Interviewer: The target is the bacterial cell shape determination protein CcmA.

Target sequence: MAKNEVVPQINEVNRIAGGTELRGTLITTSDIRIDGFFEGKIQTRGKVVIGENAQFIGDLFCGSADIWGKMEGNLVTGHQAGFKSKAKFEGALQCNRISIEEGAHFNGTCRMITEAEYAEMIEKYNSSARKTK

Starting minibinder: GEPVYIFIFDEDDYAYMVVPPGQEENLEITFDEDTGTLTIDEVNEVPVEFTIRNIESEEELERVLRKYPRNAKVFRRRR

Predicted starting complex, target first:
Amino acid sequence: MAKNEVVPQINEVNRIAGGTELRGTLITTSDIRIDGFFEGKIQTRGKVVIGENAQFIGDLFCGSADIWGKMEGNLVTGHQAGFKSKAKFEGALQCNRISIEEGAHFNGTCRMITEAEYAEMIEKYNSSARKTK
Amino acid sequence: GEPVYIFIFDEDDYAYMVVPPGQEENLEITFDEDTGTLTIDEVNEVPVEFTIRNIESEEELERVLRKYPRNAKVFRRRR
């Protein structure tokens, strides 16, 4: 038996395919992969991947993020944010670990936060959103 | 002045990072010279706000160095 490895549990994934344009709010607990265009708000405790040919504009709250494509706006993670070699980021980043590969274009402000601070931000944001309807 | 970190990847391919004075100890900044990867970790549970910008010309880099003449630290990608 060649399989003594622990098989990672695969979370449910919401995927926005290339050629798709979405505008609005997506709130989920799953991992998300964006290969198209998204403008608005995303909130998940899962991992978000912005694909190489994708574009995100707006507010992104997630457990961690891998940015391969273009993002403009606010990125807030509970853990890490990684920017791959073709990434283009402009805006504000809050996380506890940043990784920027050679080739990435990163222009923005950064604030290092803790996991506890992230949790507080998420709770406050959710309370505001429900009250405003 | 303000501590500045300059990362040189190639001709006309730079980045710089500006950190508030006295806050350097609350960040762990690692530059992998073999891959050109910049990693920044939170340390000591102290929030630190800083900026990062890419620079695409030597002229821009020179302007940054004149604005922050005293404390620039330079890291260079190995080729």
């Amino acid at each position: 038996m060649a399989k003594n490895e622990v098989v990672p549990q695969i979370n449910e994934v919401n995927r926005i395919a290339g050629g798709t344009e979405l505008r609005g709010t997506l709130i989920t607990t799953s991992d998300i992969r964006i290969d198209g265009f998204f403008e608005g708000k995303i909130q998940t405790r899962g991992k978000v991947v912005i694909g190489e040919n994708a574009q995100f504009i707006g507010d992104l709250f997630c457990g961690s993020a891998d940015i391969w494509g273009k993002m403009e706006g606010n990125l807030v993670t509970g853990h890490q944010a990684g920017f791959k070699s073709k990434a283009k980021f402009e805006g504000a980043l809050q996380c506890n670990r940043i990784s920027i590969e050679e080739g990435a274009h990163f222009n923005g402000t950064c604030r290092m936060i803790t996991e506890a601070e992230y949790a507080e931000m998420i709770e406050k944001y959710n309370s505001s959103a429900r009250k405003t309807k | 002045g303000e501590p500045v970190y300059i990362f040189i990847f190639d001709e006309d391919d730079y980045a710089y990072m500006v950190v508030p004075p006295g806050q350097e100890e609350n960040l762990e900044i690692t530059f992998d010279e073999d891959t050109g990867t910049l990693t920044i970790d939170e340390v000591n549970e102290v929030p630190v706000e800083f900026t990062i910008r890419n620079i695409e010309s030597e002229e821009e880099l020179e302007r940054v160095l004149r604005k922050y003449p005293r404390n620039a630290k330079v890291f260079r990608r190995r080729r």

Designer: Every structure and binding outcome here is a prediction from a modelled interface, not a measurement.

Interviewer: What does I to V at binder position 52 do?

Designer: It is predicted to weaken binding greatly. Valine keeps this strand's backbone hydrogen bond to target G108 and its contact with F106, but no longer reaches C110. Binder I40 also loses target I98, suggesting looser packing in this design.

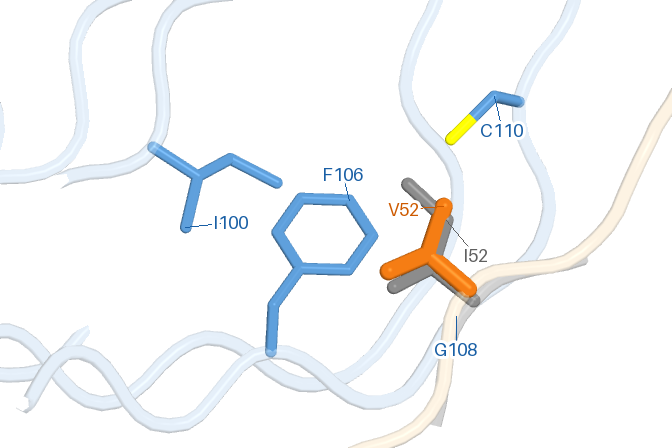
I to V at position 52, old side chain gray and new orange, with target I100, F106, G108 and C110 in blue. The close-ups each come from a single predicted structure, whose polar contacts are dashed; the discussion ignores those that don't recur across predictions.

Interviewer: And F to H at position 50, on the same strand?

Designer: That variant is expected to be a weaker binder. Phenylalanine rests against target I98, C110 and M112. The smaller, more polar histidine misses I98 and probably suits this hydrophobic patch less well.

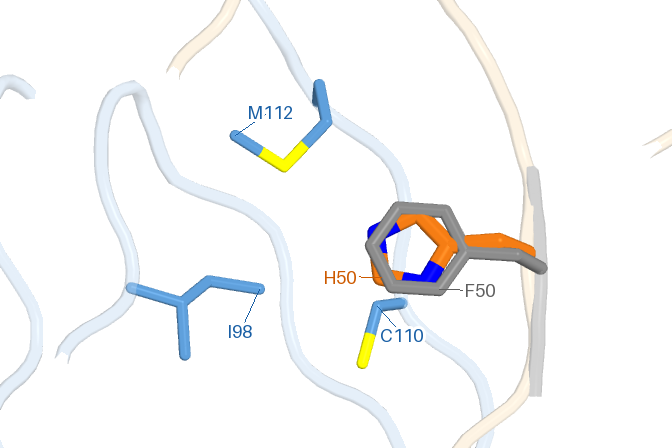
F to H at position 50, with target I98, C110 and M112.

Interviewer: What about G to M at position 36?

Designer: It is predicted to be deleterious. Methionine keeps the backbone bond to target E102 and adds packing there, but binder R77 loses its own, perhaps through crowding.

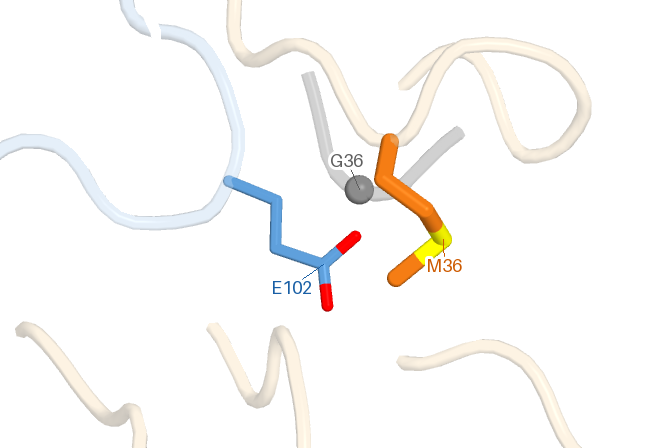
G to M at position 36, with target E102.

Interviewer: D to W at position 41?

Designer: A much weaker binder is expected. Aspartate forms a salt bridge with target R97, which bulky, uncharged tryptophan cannot replace. The variant has no reliably modelled arrangement, so its contacts are unknown.

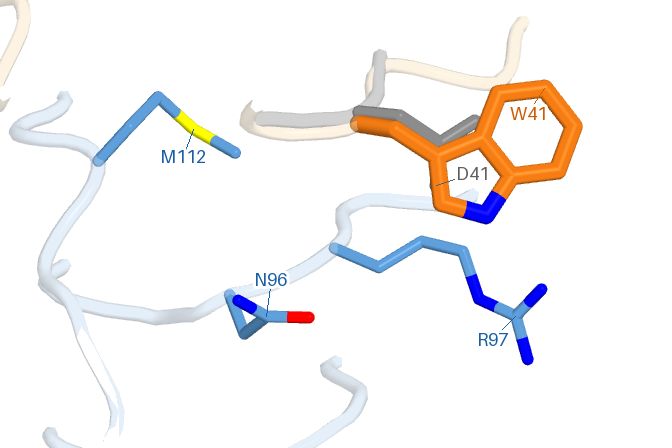
D to W at position 41, with target N96, R97 and M112.

Interviewer: How about F to V at position 9 with I to L at position 52?

Designer: Together they are predicted to weaken binding sharply. Position 9 loses its contact with target E102, while leucine trades target C110 for I100. Binder G36 also loses its backbone bond to E102. Neither substitution can be blamed alone.

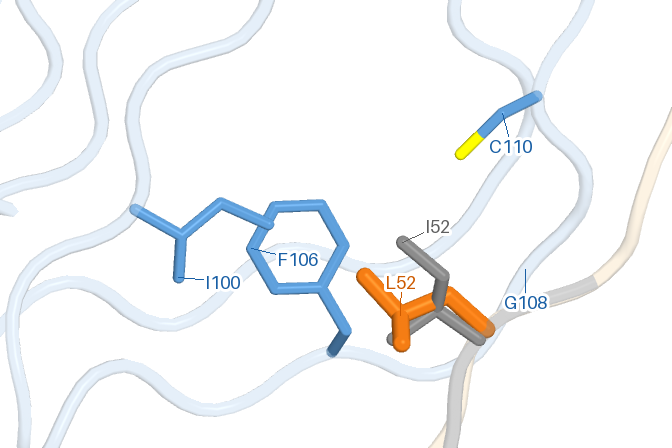
I to L at position 52, with target I100, F106, G108 and C110.

Interviewer: D to L at position 41?

Designer: This is predicted to weaken binding. Leucine still lies against target R97, but the salt bridge goes, as does binder T39's contact with that arginine. Packing apparently cannot stand in for charge here.

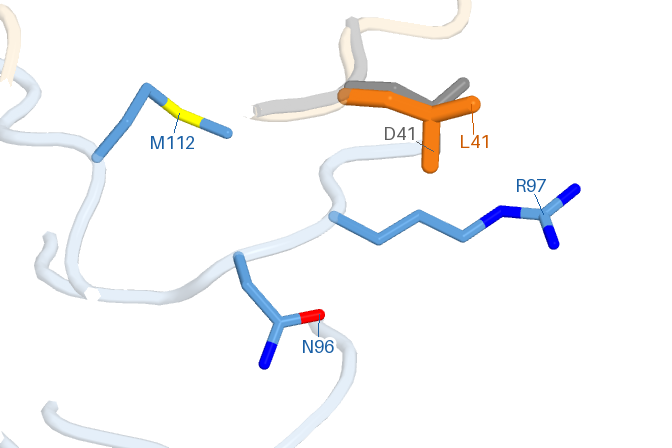
D to L at position 41, with target N96, R97 and M112.

Interviewer: What happens with E to Y at position 42 and F to R at position 50?

Designer: The pair is predicted to be strongly deleterious. Both original residues touch target M112, and the variant cannot be placed with confidence. A charge in the hydrophobic patch is a plausible cause, though tyrosine may contribute.

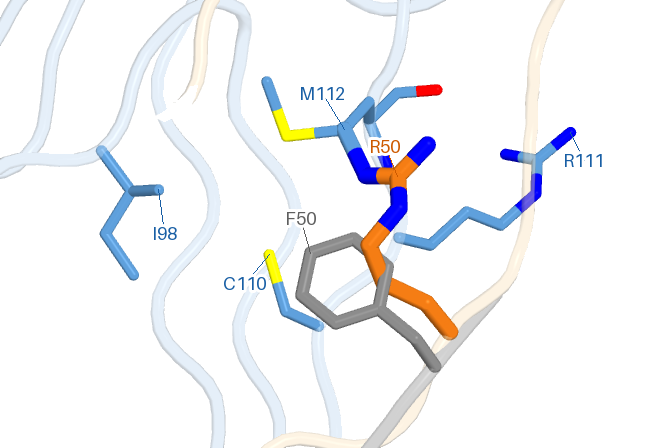
F to R at position 50, with target I98, C110, R111 and M112.

Interviewer: And D to S at position 41 with N to E at position 54?

Designer: That is expected to be a far weaker binder. Serine only grazes target R97, without a salt bridge. Glutamate hydrogen-bonds to target H105 and N107, but gives up asparagine's bonds to the backbone of A104 and F106. Either loss could matter.

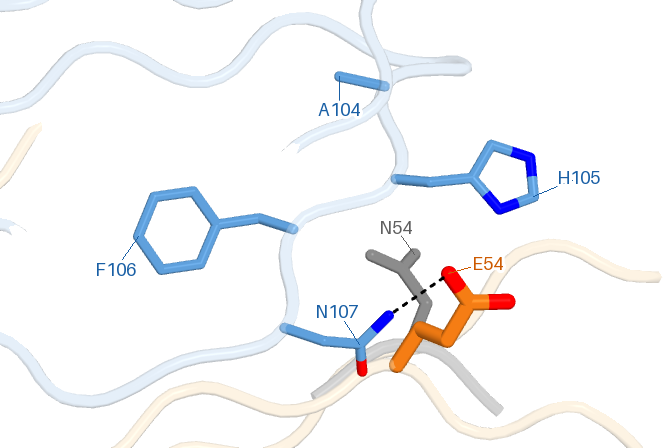
N to E at position 54, with target A104, H105, F106 and N107.

Interviewer: P to S at position 47, in a loop?

Designer: It is predicted to be neutral. Proline hardly meets the target, whereas serine hydrogen-bonds to its R111 and M112 backbone. Contacts lost elsewhere, with target N96 and T114, may offset that. Proline stays.

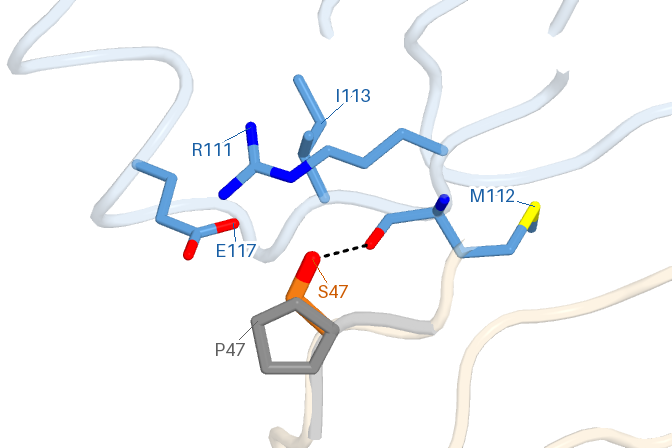
P to S at position 47, with target R111, M112, I113 and E117.

Interviewer: What about D to E at position 41 plus F to Y at position 50?

Designer: They are predicted to weaken binding greatly. No dependable structure emerges to explain why. A longer acid might fit target R97 poorly, or the added hydroxyl might disturb the hydrophobic patch.

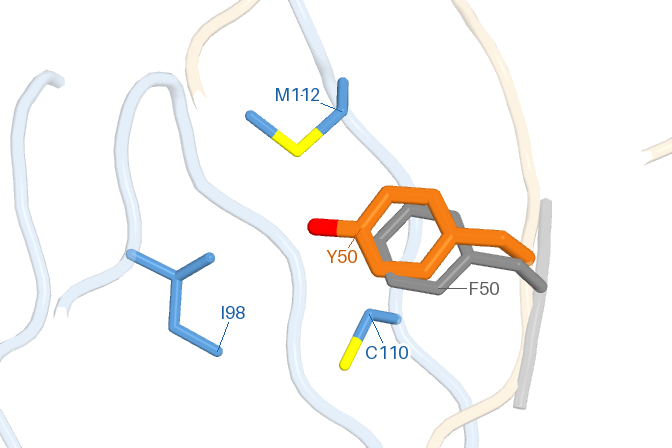
F to Y at position 50, with target I98, C110 and M112.

Interviewer: E to P at position 42 with N to D at position 54?

Designer: This variant is expected to be a stronger binder. Proline, lacking an amide hydrogen, loses the backbone bond to target N96 but still nestles against N96 and M112. Aspartate keeps a bond to the target F106 backbone and adds side-chain bonds to H105 and N107. Their contributions cannot be separated, and both enter the working design.

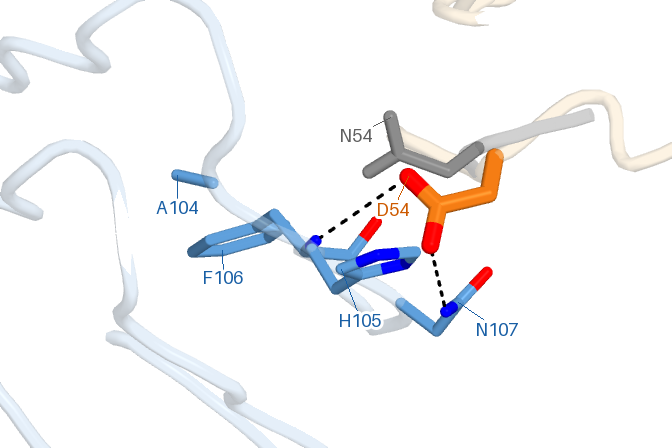
N to D at position 54, with target A104, H105, F106 and N107.

Interviewer: From there, E to G at position 49 and R to F at position 77?

Designer: The combination is predicted to be highly deleterious. It removes a side chain lying against target R111 and a salt bridge to target E102. Glycine may also loosen its strand, but the variant's placement is too uncertain to tell.

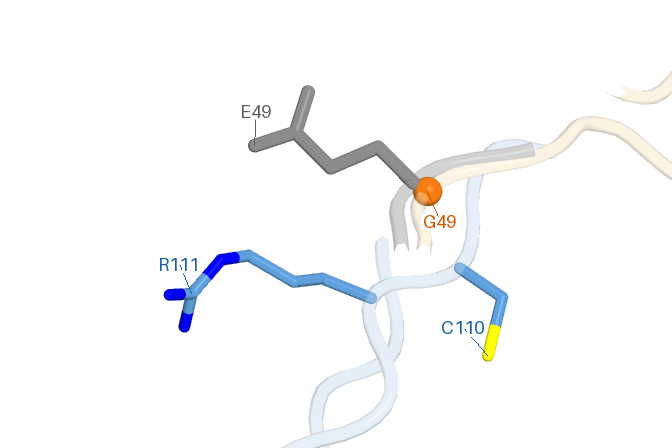
E to G at position 49, with target C110 and R111.

Interviewer: V to Y at position 48?

Designer: Binding is predicted to weaken substantially. This loop residue keeps its backbone bond to target M112 and now presses against it, while binder I40 loses that contact. The ring may disrupt better packing.

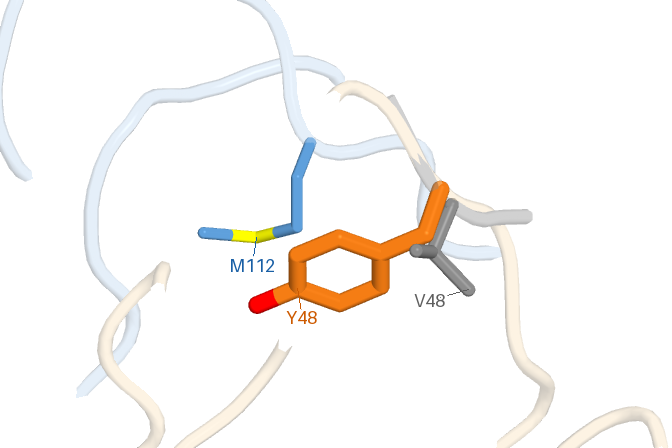
V to Y at position 48, with target M112.

Interviewer: How does D to S at position 13 fare with I to V at position 52?

Designer: A weaker binder is expected. Serine drops the hydrogen bond that D13 makes to the target G103 backbone in the working design, and valine again loses target C110. The cost could come from either.

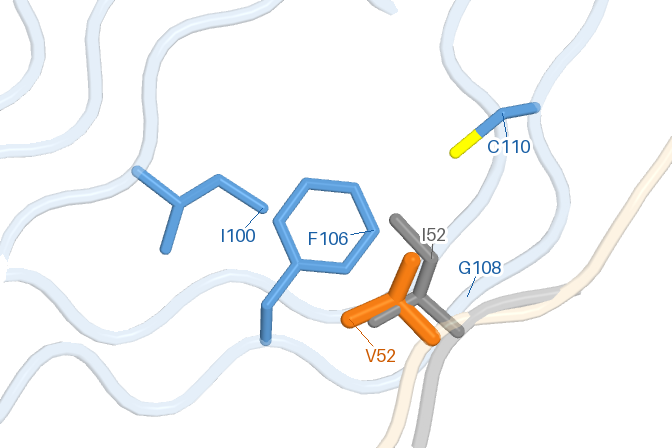
I to V at position 52, with target I100, F106, G108 and C110.

Interviewer: A to L at position 15?

Designer: It is predicted to strengthen binding. Alanine, on the second strand, has no consistent target contact. Leucine reaches target I100, which binder I52 now touches too, probably extending the hydrophobic cluster. L15 joins the working design.

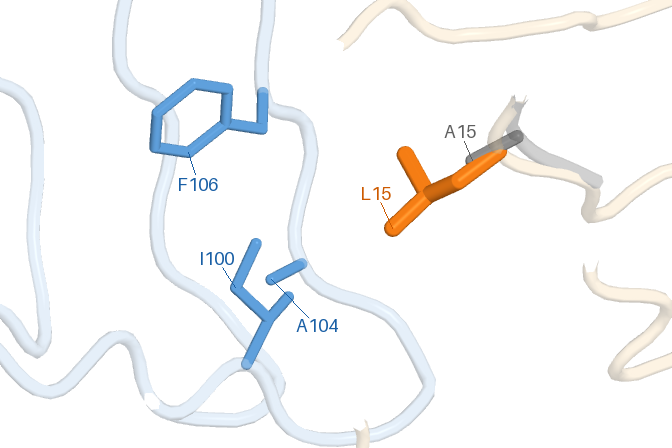
A to L at position 15, with target I100, A104 and F106.

Interviewer: And D to W at position 54?

Designer: That is predicted to be beneficial, and it is carried forward. Aspartate's side-chain hydrogen bonds go, but tryptophan keeps the contact with target H105 and the backbone bonds to F106 and N107. Binder R53 and R77 gain packing against target N107 and E102 respectively, although L15 loses target I100. The broad ring may suit the histidine, or the gain may be indirect.

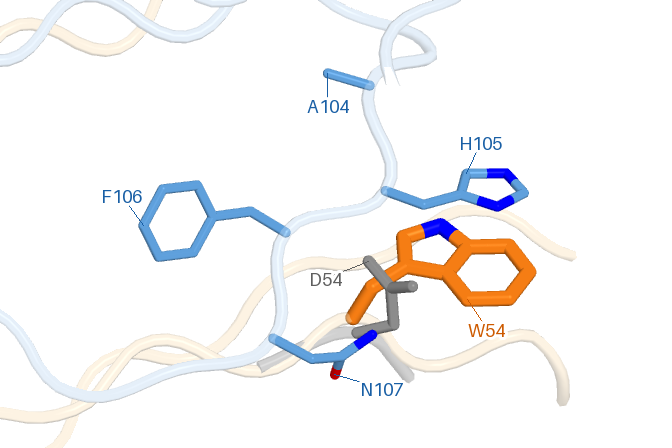
D to W at position 54, with target A104, H105, F106 and N107.

Interviewer: I to V at position 40 with E to V at position 49?

Designer: Together they are predicted to be neutral. V40 holds target I98 but loses M112, while V49 turns a glancing contact with target R111 into packing. These effects may cancel, and neither substitution is kept.

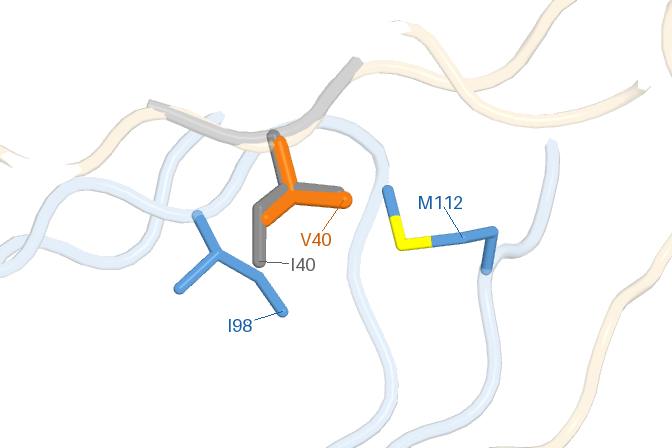
I to V at position 40, with target I98 and M112.

Interviewer: G to R at position 36?

Designer: This is expected to be a much weaker binder. Arginine retains the backbone bond to target E102 and adds packing and a salt bridge, so the contacts do not explain the result. Given the methionine variant, the site may need glycine's small size or backbone freedom.

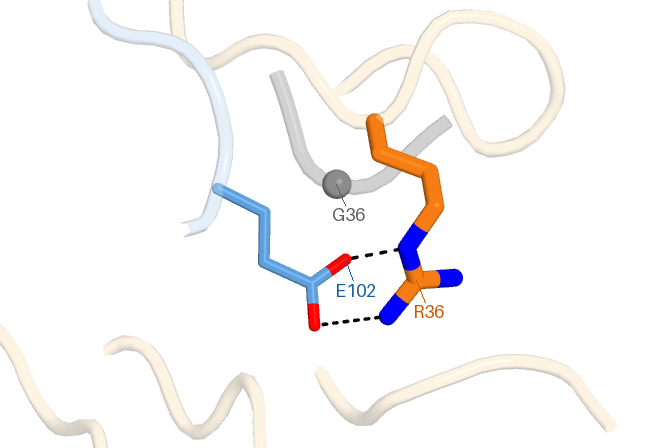
G to R at position 36, with target E102.

Interviewer: What does I to V at position 52 do in the current working design?

Designer: Here it is predicted to be neutral, and isoleucine stays. Valine keeps target F106 and the G108 backbone bond but loses I100 and C110. Its large cost in the starting design apparently depends on the surrounding residues, though the contacts do not show how.

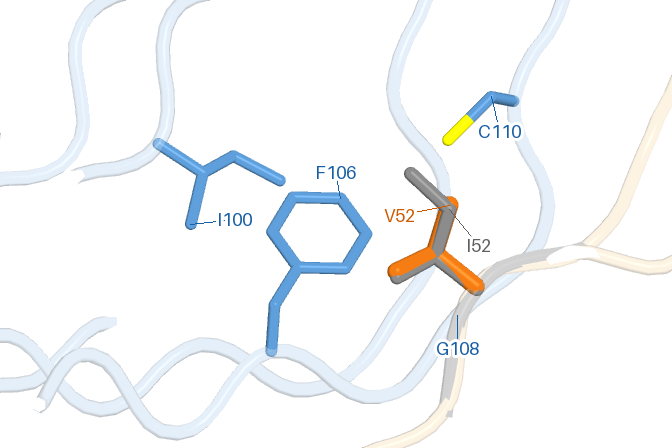
I to V at position 52, with target I100, F106, G108 and C110.

Interviewer: Which design comes out best overall?

Designer: The one with A to L at position 15, E to P at position 42 and N to W at position 54. It is expected to be a much stronger binder than the start, with a confidently modelled interface.

Final sequence: GEPVYIFIFDEDDYLYMVVPPGQEENLEITFDEDTGTLTIDPVNEVPVEFTIRWIESEEELERVLRKYPRNAKVFRRRR

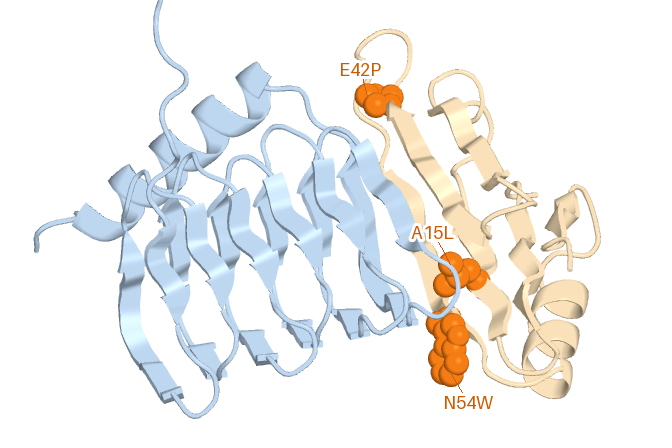
The final complex, target pale blue and binder pale orange, with side chains that differ from the start as orange spheres.

Interviewer: So what does this target want from a binder?

Designer: The predictions favor two binder strands making backbone hydrogen bonds along the target, one from I98 to E102 and the other from F106 to C110. Hydrophobic binder residues L38, I40, F50 and I52 cover target I98, I100, F106, C110 and M112. Phenylalanine is preferred at 50, and isoleucine is the safest choice at 52.

Around that core, they favor aspartate at 41 facing target R97, with the arginines at 77 and 79 retained beside target E102. Leucine at 15 and tryptophan at 54 each help, while proline at 42 is supported only as part of a pair.

They disfavor removing the charge at 41, polar residues at 50, tyrosine at 48 and long side chains in place of G36. An added contact, even a salt bridge, does not by itself mean stronger predicted binding.